Binder mutations at a mixed strand and loop site on an Apiospora AA1-like domain

A phenylalanine just past a proline-alanine turn was the most distinctive residue of this site on the target, an AA1-like domain-containing protein from Apiospora. The starting point was an 85-residue minibinder. All structures and outcomes here reflect how a prediction model saw the interface, and none was measured in a laboratory.

Target sequence: MQFTFVAAAALFGAAMAAPAPQANEIHESLTITKFSARKTDLKGTLDGPVSHIDFQLIKSVEEGTMAFLCTADAAEGETGIKTGNNSYRCNGGTDNKNYAFSLKAVKDQSTFQLLMIHQTAPAFGYQANVEIPTYCRAGGAETMICDQVADVTADLHL

Starting binder: EYSIILKVDDNGTLKLELEDEKGNKKILFQLKLGDKTYILNKKDVKEVVEAIKKIFPDIKIIREEIVEENKDGSIKEFKVIYEIQ

Predicted complex (target, then binder):
């Protein structure tokens, strides 16, 4: 009951002494499936830049499911996709209604840490931090291919 | 009084922040899609305010302020002042 308040309290941190607005918990749950990434594998290092990501984002609707294709590619002349606050749109969106993701980090060379985003208004939306464990294998000269080992649920919240 | 702040920063990142009575800020949402610099207009601000009301049903909005405008009249920073009911 009082933990509807938890998300708002976390936003204000310990330095905030006053009440914060309550937010709904989980806005929606999405399935990440068929995640695949490409990494540059220079000299057998598994820490090469991530040059490509693709996956499907599955949403349950009243009459079944919808699938969105989410992709990111390194820009021309660059070896890796941008990380951090840089986001890539999934297909099927409009001006201010988009599913998107960003790559935060790759943990232990094979677990991809993503921020999943559902923008529902210009500066408003819901998000989830998720980890995508993968199995990585050689994909040809100087390329590592990392494929998702099991579907992952993203529970989007404020 | 507490504030929710809607702004576009110098990098073109669209942000929604919460500010407490002491001025401490926490980012609630931000989005930077490629090289896009978002242009906030009055319709966009209205949509965000309506979304805030739906998500935070226990707040009472006291006032809305345009803190800063760009030269073209678009909004650079907008603030919603509220209290908890």
């Amino acid at each position: 009951m009082q933990f509807t308040f938890v998300a708002a309290a976390a936003l204000f941190g310990a330095a905030m002494a006053a009440p914060a607005p309550q937010a709904n918990e989980i806005h929606e749950s999405l399935t990440i499936t068929k995640f695949s990434a490409r990494k540059t594998d220079l000299k057998g290092t598994l820490d090469g830049p991530v040059s490509h990501i693709d996956f499907q984002l599955i949403k349950s609707v009243e009459e079944g499911t919808m699938a969105f294709l989410c992709t990111a590619d390194a820009a021309e002349g660059e070896t890796g996709i941008k990380t951090g606050n840089n986001s890539y749109r999934c297909n099927g969106g409009t001006d201010n209604k988009n599913y998107a993701f960003s790559l935060k980090a790759v943990k232990d060379q094979s677990t991809f840490q993503l921020l999943m985003i559902h923008q529902t208004a210009p500066a408003f939306g819901y998000q989830a931090n998720v980890e995508i464990p993968t199995y990585c294998r050689a994909g040809g000269a100087e390329t590592m291919i990392c494929d998702q080992v099991a579907d992952v649920t993203a529970d989007l919240h404020l | 009084e507490y504030s929710i702040i809607l702004k576009v920063d110098d990098n073109g990142t669209l942000k929604l922040e919460l500010e407490d009575e002491k001025g401490n800020k926490k980012i609630l949402f931000q989005l930077k899609l490629g090289d896009k610099t978002y242009i906030l207009n009055k319709k966009d601000v209205k949509e965000v305010v309506e979304a805030i009301k739906k998500i935070f049903p226990d707040i009472k909005i006291i006032r809305e302020e345009i803190v800063e405008e760009n030269k073209d009249g678009s909004i650079k920073e907008f603030k919603v002042i509220y209290e908890i009911q």

That phenylalanine, the target's F124, initially lay against binder residues L16, F29, A51 and I55. Each variant was made from the working design, the best so far, and compared with it.

The first variant combined N24F and Y38L, and the modelled interface was about as good as before. Binder position 24 lost touch with the target's M16, and leucine at loop position 38 could not make the tyrosine's hydrogen bond to the target's N96. Both contacts seemed dispensable, but neither mutation was kept.

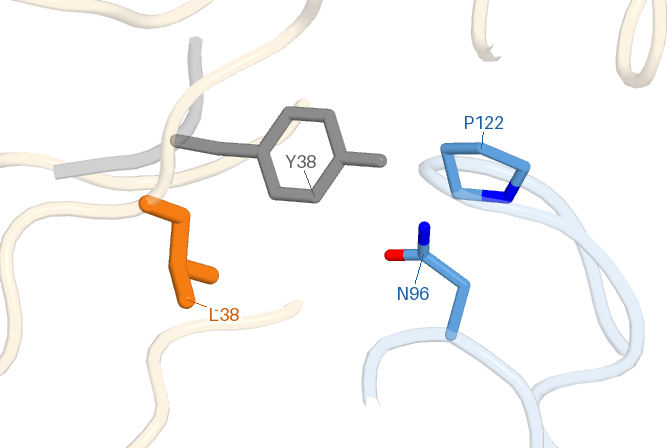
Y38L near the target's N96 and P122, with the old side chain gray, the new one orange and target residues blue. Dashes in these pictures mark polar contacts in a single prediction; the text goes by what most predictions agree on, which may be fewer bonds.

With L16V and F56N, the binder was far less likely to bind, by the model, and could not be placed reliably. Its strand residue L16 had touched the target's F124, and its loop residue F56 the target's P21. Shortening one and making the other polar probably removed useful hydrophobic surface, though their effects could not be separated.

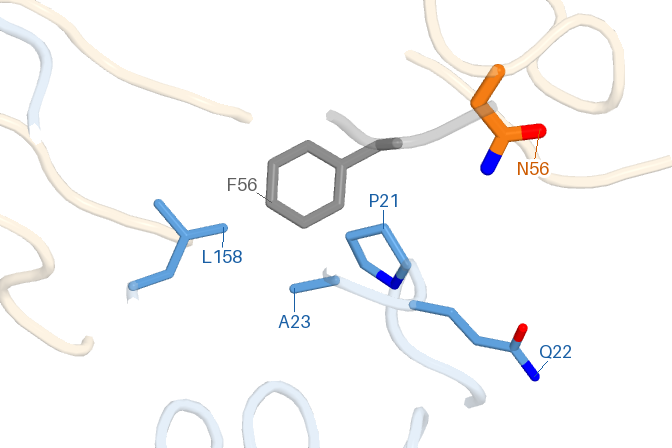
F56N, laid onto the earlier pose, with the target's P21, Q22, A23 and L158.

D20N together with E47D left the modelled interaction essentially unchanged. Binder position 20 let go of the target's M16, and the shorter acid at helix position 47 only grazed the target's P122. A new hydrogen bond from the binder's Q30 to the target's N85 may have offset these losses. The starting design stayed.

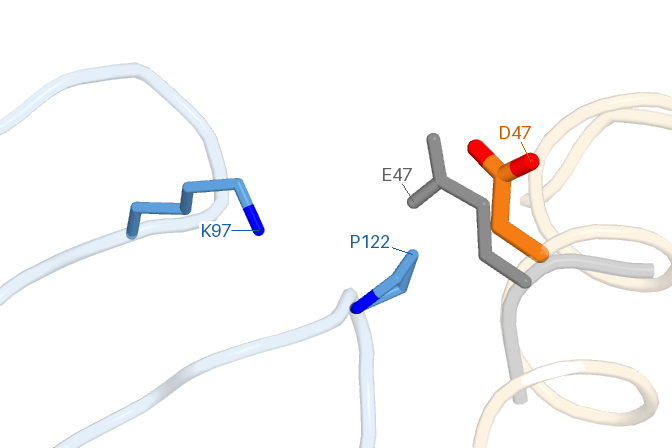
E47D with the target's K97 and P122.

The modelled interface deteriorated sharply under Y2F and D20A, leaving no dependable binding arrangement. The binder's Y2 had rested against the target's A18 and P19, and its D20 against the target's M16. Each mutation removed a polar group, but the old contacts did not explain so large a drop or show which was responsible.

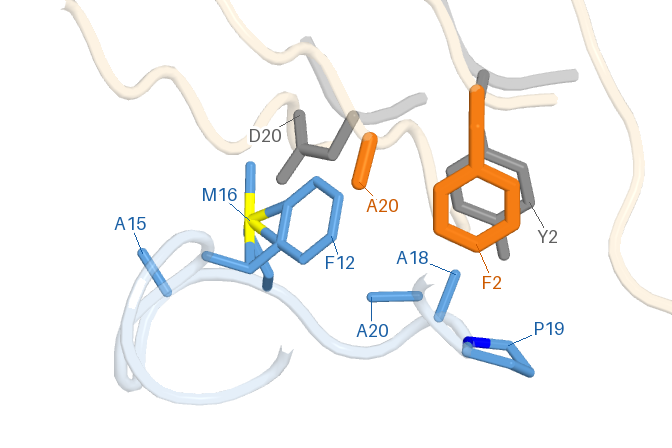
Y2F and D20A, laid onto the earlier pose, with the target's F12, A15, M16, A18, P19 and A20.

E47R was expected to hurt, and the binder's placement became uncertain. The glutamate had lain against the target's P122, with the target's K97 nearby. Since aspartate had been tolerated here, a positive charge near that lysine was a plausible cause.

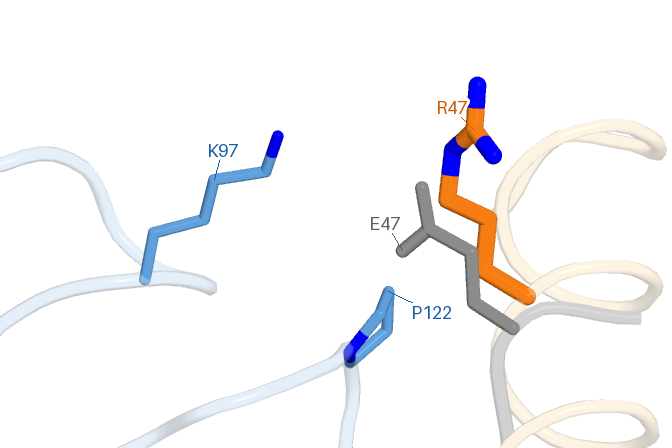
E47R with the target's K97 and P122.

Y82F made no appreciable difference to predicted binding and was set aside. Neither ring held a consistent target contact from this position in the binder's last strand, although the pose moved and the binder's F56 left the target's P21.

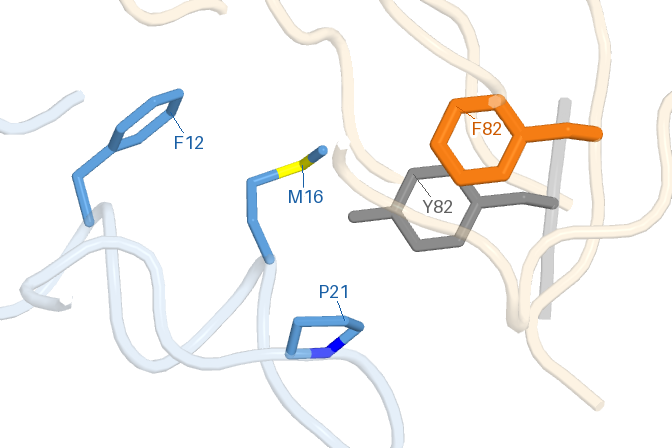
Y82F with the target's F12, M16 and P21.

With I55V, the modelled interaction got much stronger. Valine at this helix position still touched the target's F124, while the binder's I52 now reached that ring too and its L16 gained the target's A123. Removing one methyl group apparently let the neighboring side chains settle more closely around the target. This became the working design.

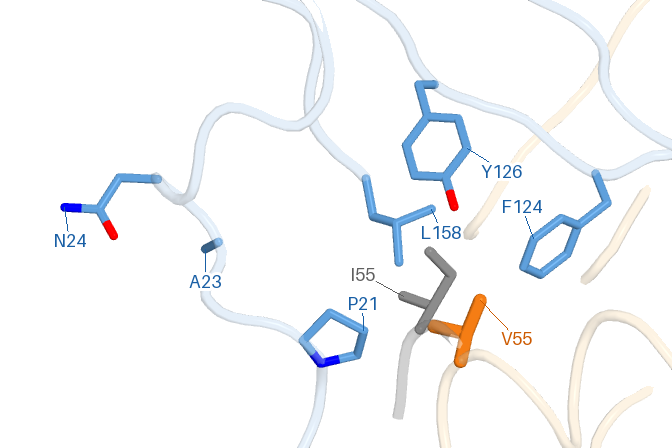
I55V with the target's P21, A23, N24, F124, Y126 and L158.

F29L made the binder much less likely to bind, by the model, and no trustworthy pose emerged. From the binder's third strand, the phenylalanine had spanned the target's I117, Q119, A123, F124 and G125. Leucine kept the hydrophobic character but perhaps lacked the reach to cover that surface.

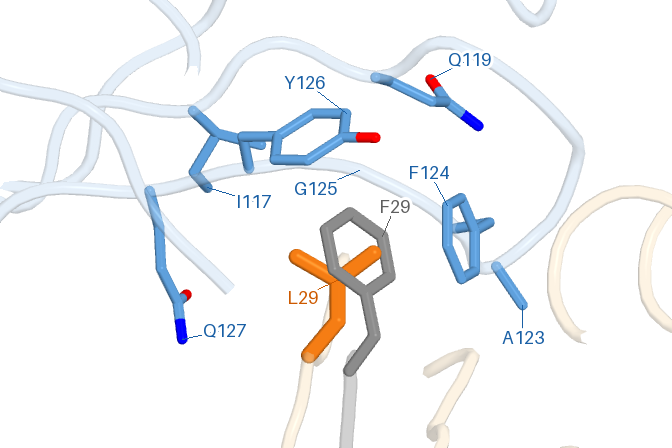
F29L with the target's I117, Q119, A123, F124, G125, Y126 and Q127.

When L33F and I39K were introduced together, the modelled interface improved. Leucine at binder loop position 33 had met the target's S87 and R89, and the broader ring added Y88 and A100, although the binder's L16 lost the target's A123. Position 39 had no lasting target contact before or after. The ring was thus the likelier contributor, but it was never tested alone, and both mutations were carried forward.

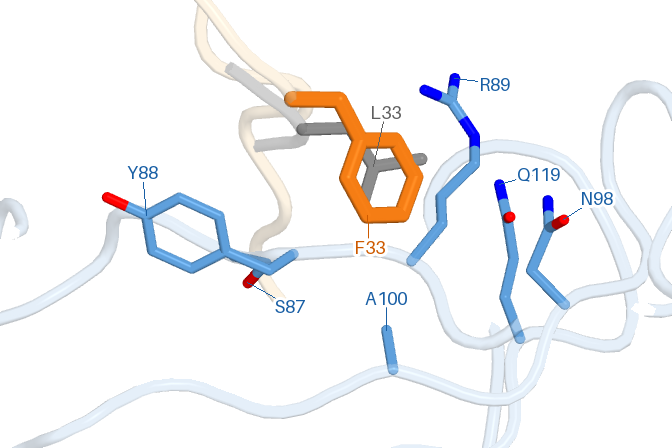
L33F with the target's S87, Y88, R89, N98, A100 and Q119.

K25M was expected neither to help nor to hurt, and was not retained. Neither side chain at this binder strand position engaged the target, so the added hydrophobicity had no evident partner.

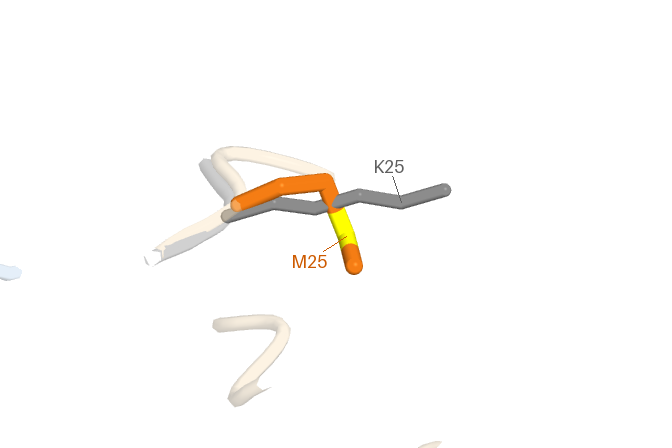
K25M, with the old binder laid onto the new pose and no target residue close enough to draw.

K36E strengthened the modelled interaction. Lysine in this binder loop had made no stable contact, whereas glutamate formed a salt bridge with the target's R89, so charge pairing probably drove the gain. The binder's G34 also gained a backbone hydrogen bond to the target's N86 and its L16 regained the target's A123, while its Q30 lost the hydrogen bond to the target's N85. E36 joined the working design.

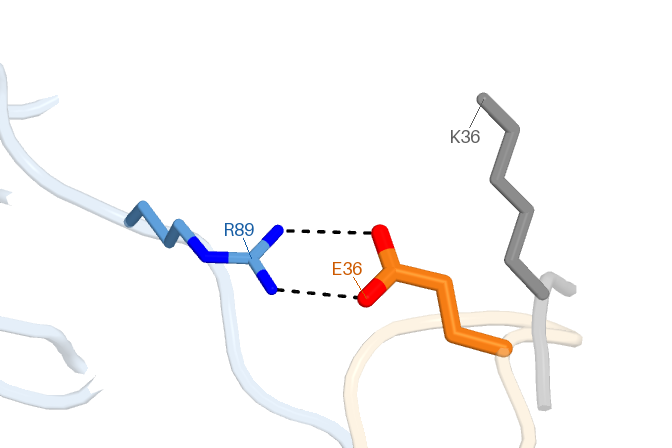
K36E with the target's R89.

L31R was expected to hurt badly. Leucine on the binder's third strand had lain against the target's I117 and Q119. Arginine hydrogen-bonded to the target's S87, N98 and Q119, but gave up I117 and brought a positive charge close to R89. The binder's F33 also lost the target's Y88 and A100, and its L14 lost P122. The new hydrogen bonds, and an added contact from the binder's F56 to the target's L158, apparently could not make up for repulsion and disturbed packing.

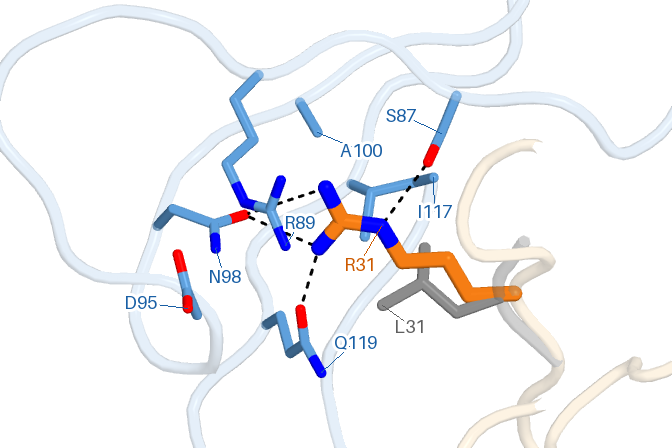
L31R with the target's S87, R89, D95, N98, A100, I117 and Q119.

For L16M with F29R, the modelled interface came out about level with the working design, in a shifted pose. The binder's new methionine kept the target's A123 and F124 and added F12. Its arginine touched the target's F12, A123 and Q127, leaving the rest of the phenylalanine's patch. Other binder strand residues gained contacts with the target's A15 to A17 as contacts with I117, P19 and P21 fell away. The long side chains may have supported an alternative fit that F29L alone had not found. Neither was adopted.

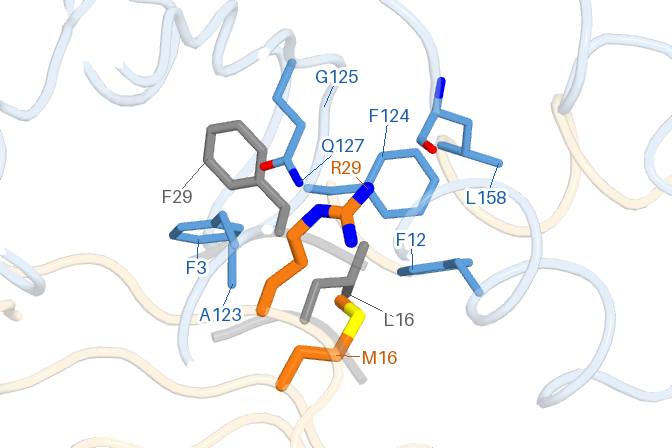
F29R and L16M with the target's F3, F12, A123, F124, G125, Q127 and L158.

After F56W, the binder was more likely to bind, by the model. Phenylalanine in this loop had covered the target's A20 and P21, and tryptophan extended the contact to P19, whose backbone also gained a hydrogen bond from the binder's Y82. A larger aromatic face plausibly suited this proline-rich stretch, and W56 was kept.

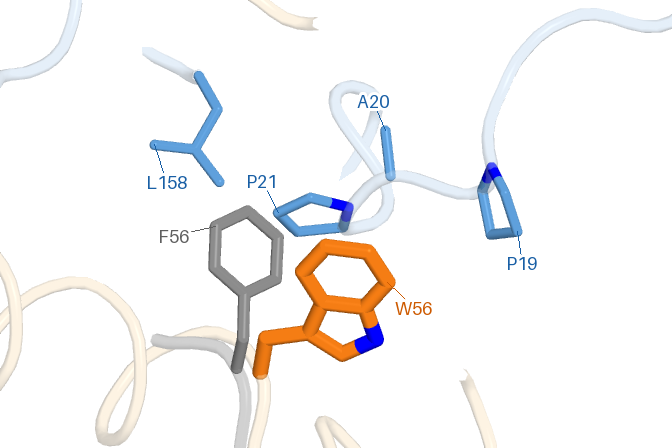
F56W with the target's P19, A20, P21 and L158.

I84M left predicted binding where it was, and isoleucine stayed. Both side chains, near the end of the binder's last strand, touched the target's P19, suggesting that this contact tolerated different hydrophobic shapes.

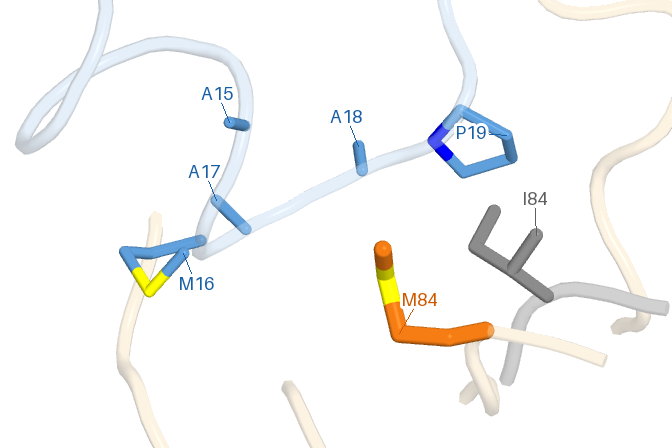
I84M, with the old binder laid onto the new pose, near the target's A15, M16, A17, A18 and P19.

With Y2L, the modelled interaction was no stronger or weaker to speak of. Leucine lost the tyrosine's contacts with the target's A18 and P19, and the binder's W56 and Y82 also let go of P19. These contacts therefore seemed inessential, and the earlier drop with Y2F and D20A remained unexplained. Y2 was left in place.

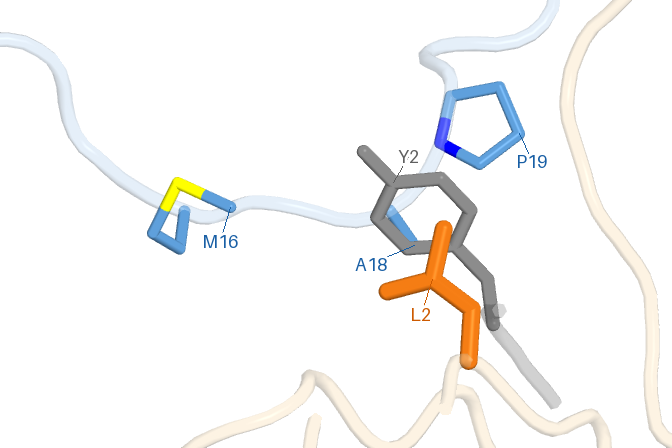
Y2L with the target's M16, A18 and P19.

The best design overall carried L33F, K36E, I39K, I55V and F56W. Its interface was confidently predicted, and it was far more likely to bind than the start, by the model.

Final binder: EYSIILKVDDNGTLKLELEDEKGNKKILFQLKFGDETYKLNKKDVKEVVEAIKKVWPDIKIIREEIVEENKDGSIKEFKVIYEIQ

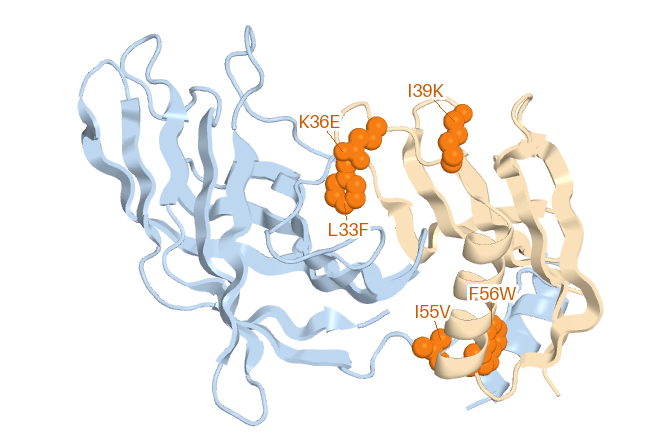
The final complex, with the target pale blue, the binder pale orange and side chains that differ from the start as orange spheres.

The predictions favored a close hydrophobic fit around the target's P122, A123 and F124, supplied by binder residues L14, L16, F29, V48, A51, I52 and V55, with valine clearly preferred to isoleucine at 55. Position 29 favored phenylalanine over leucine, and accepted arginine alongside L16M in a different pose. The target's I117 and Q119 were better served by leucine than arginine at binder position 31.

Along the target's S87 to R89 loop, the predictions favored an acid at binder position 36 and probably an aromatic ring at 33, beside backbone hydrogen bonds from the binder's K32 and G34. They also favored tryptophan at 56 against the target's P19 to P21, and an acid over arginine at 47, where the final glutamate paired with the target's K97. Binder positions 24, 25, 38 and 84 appeared more forgiving. The changes to avoid, on these predictions, were positive charges facing the target's R89 or K97, F29L alone, and the pairs L16V with F56N and Y2F with D20A.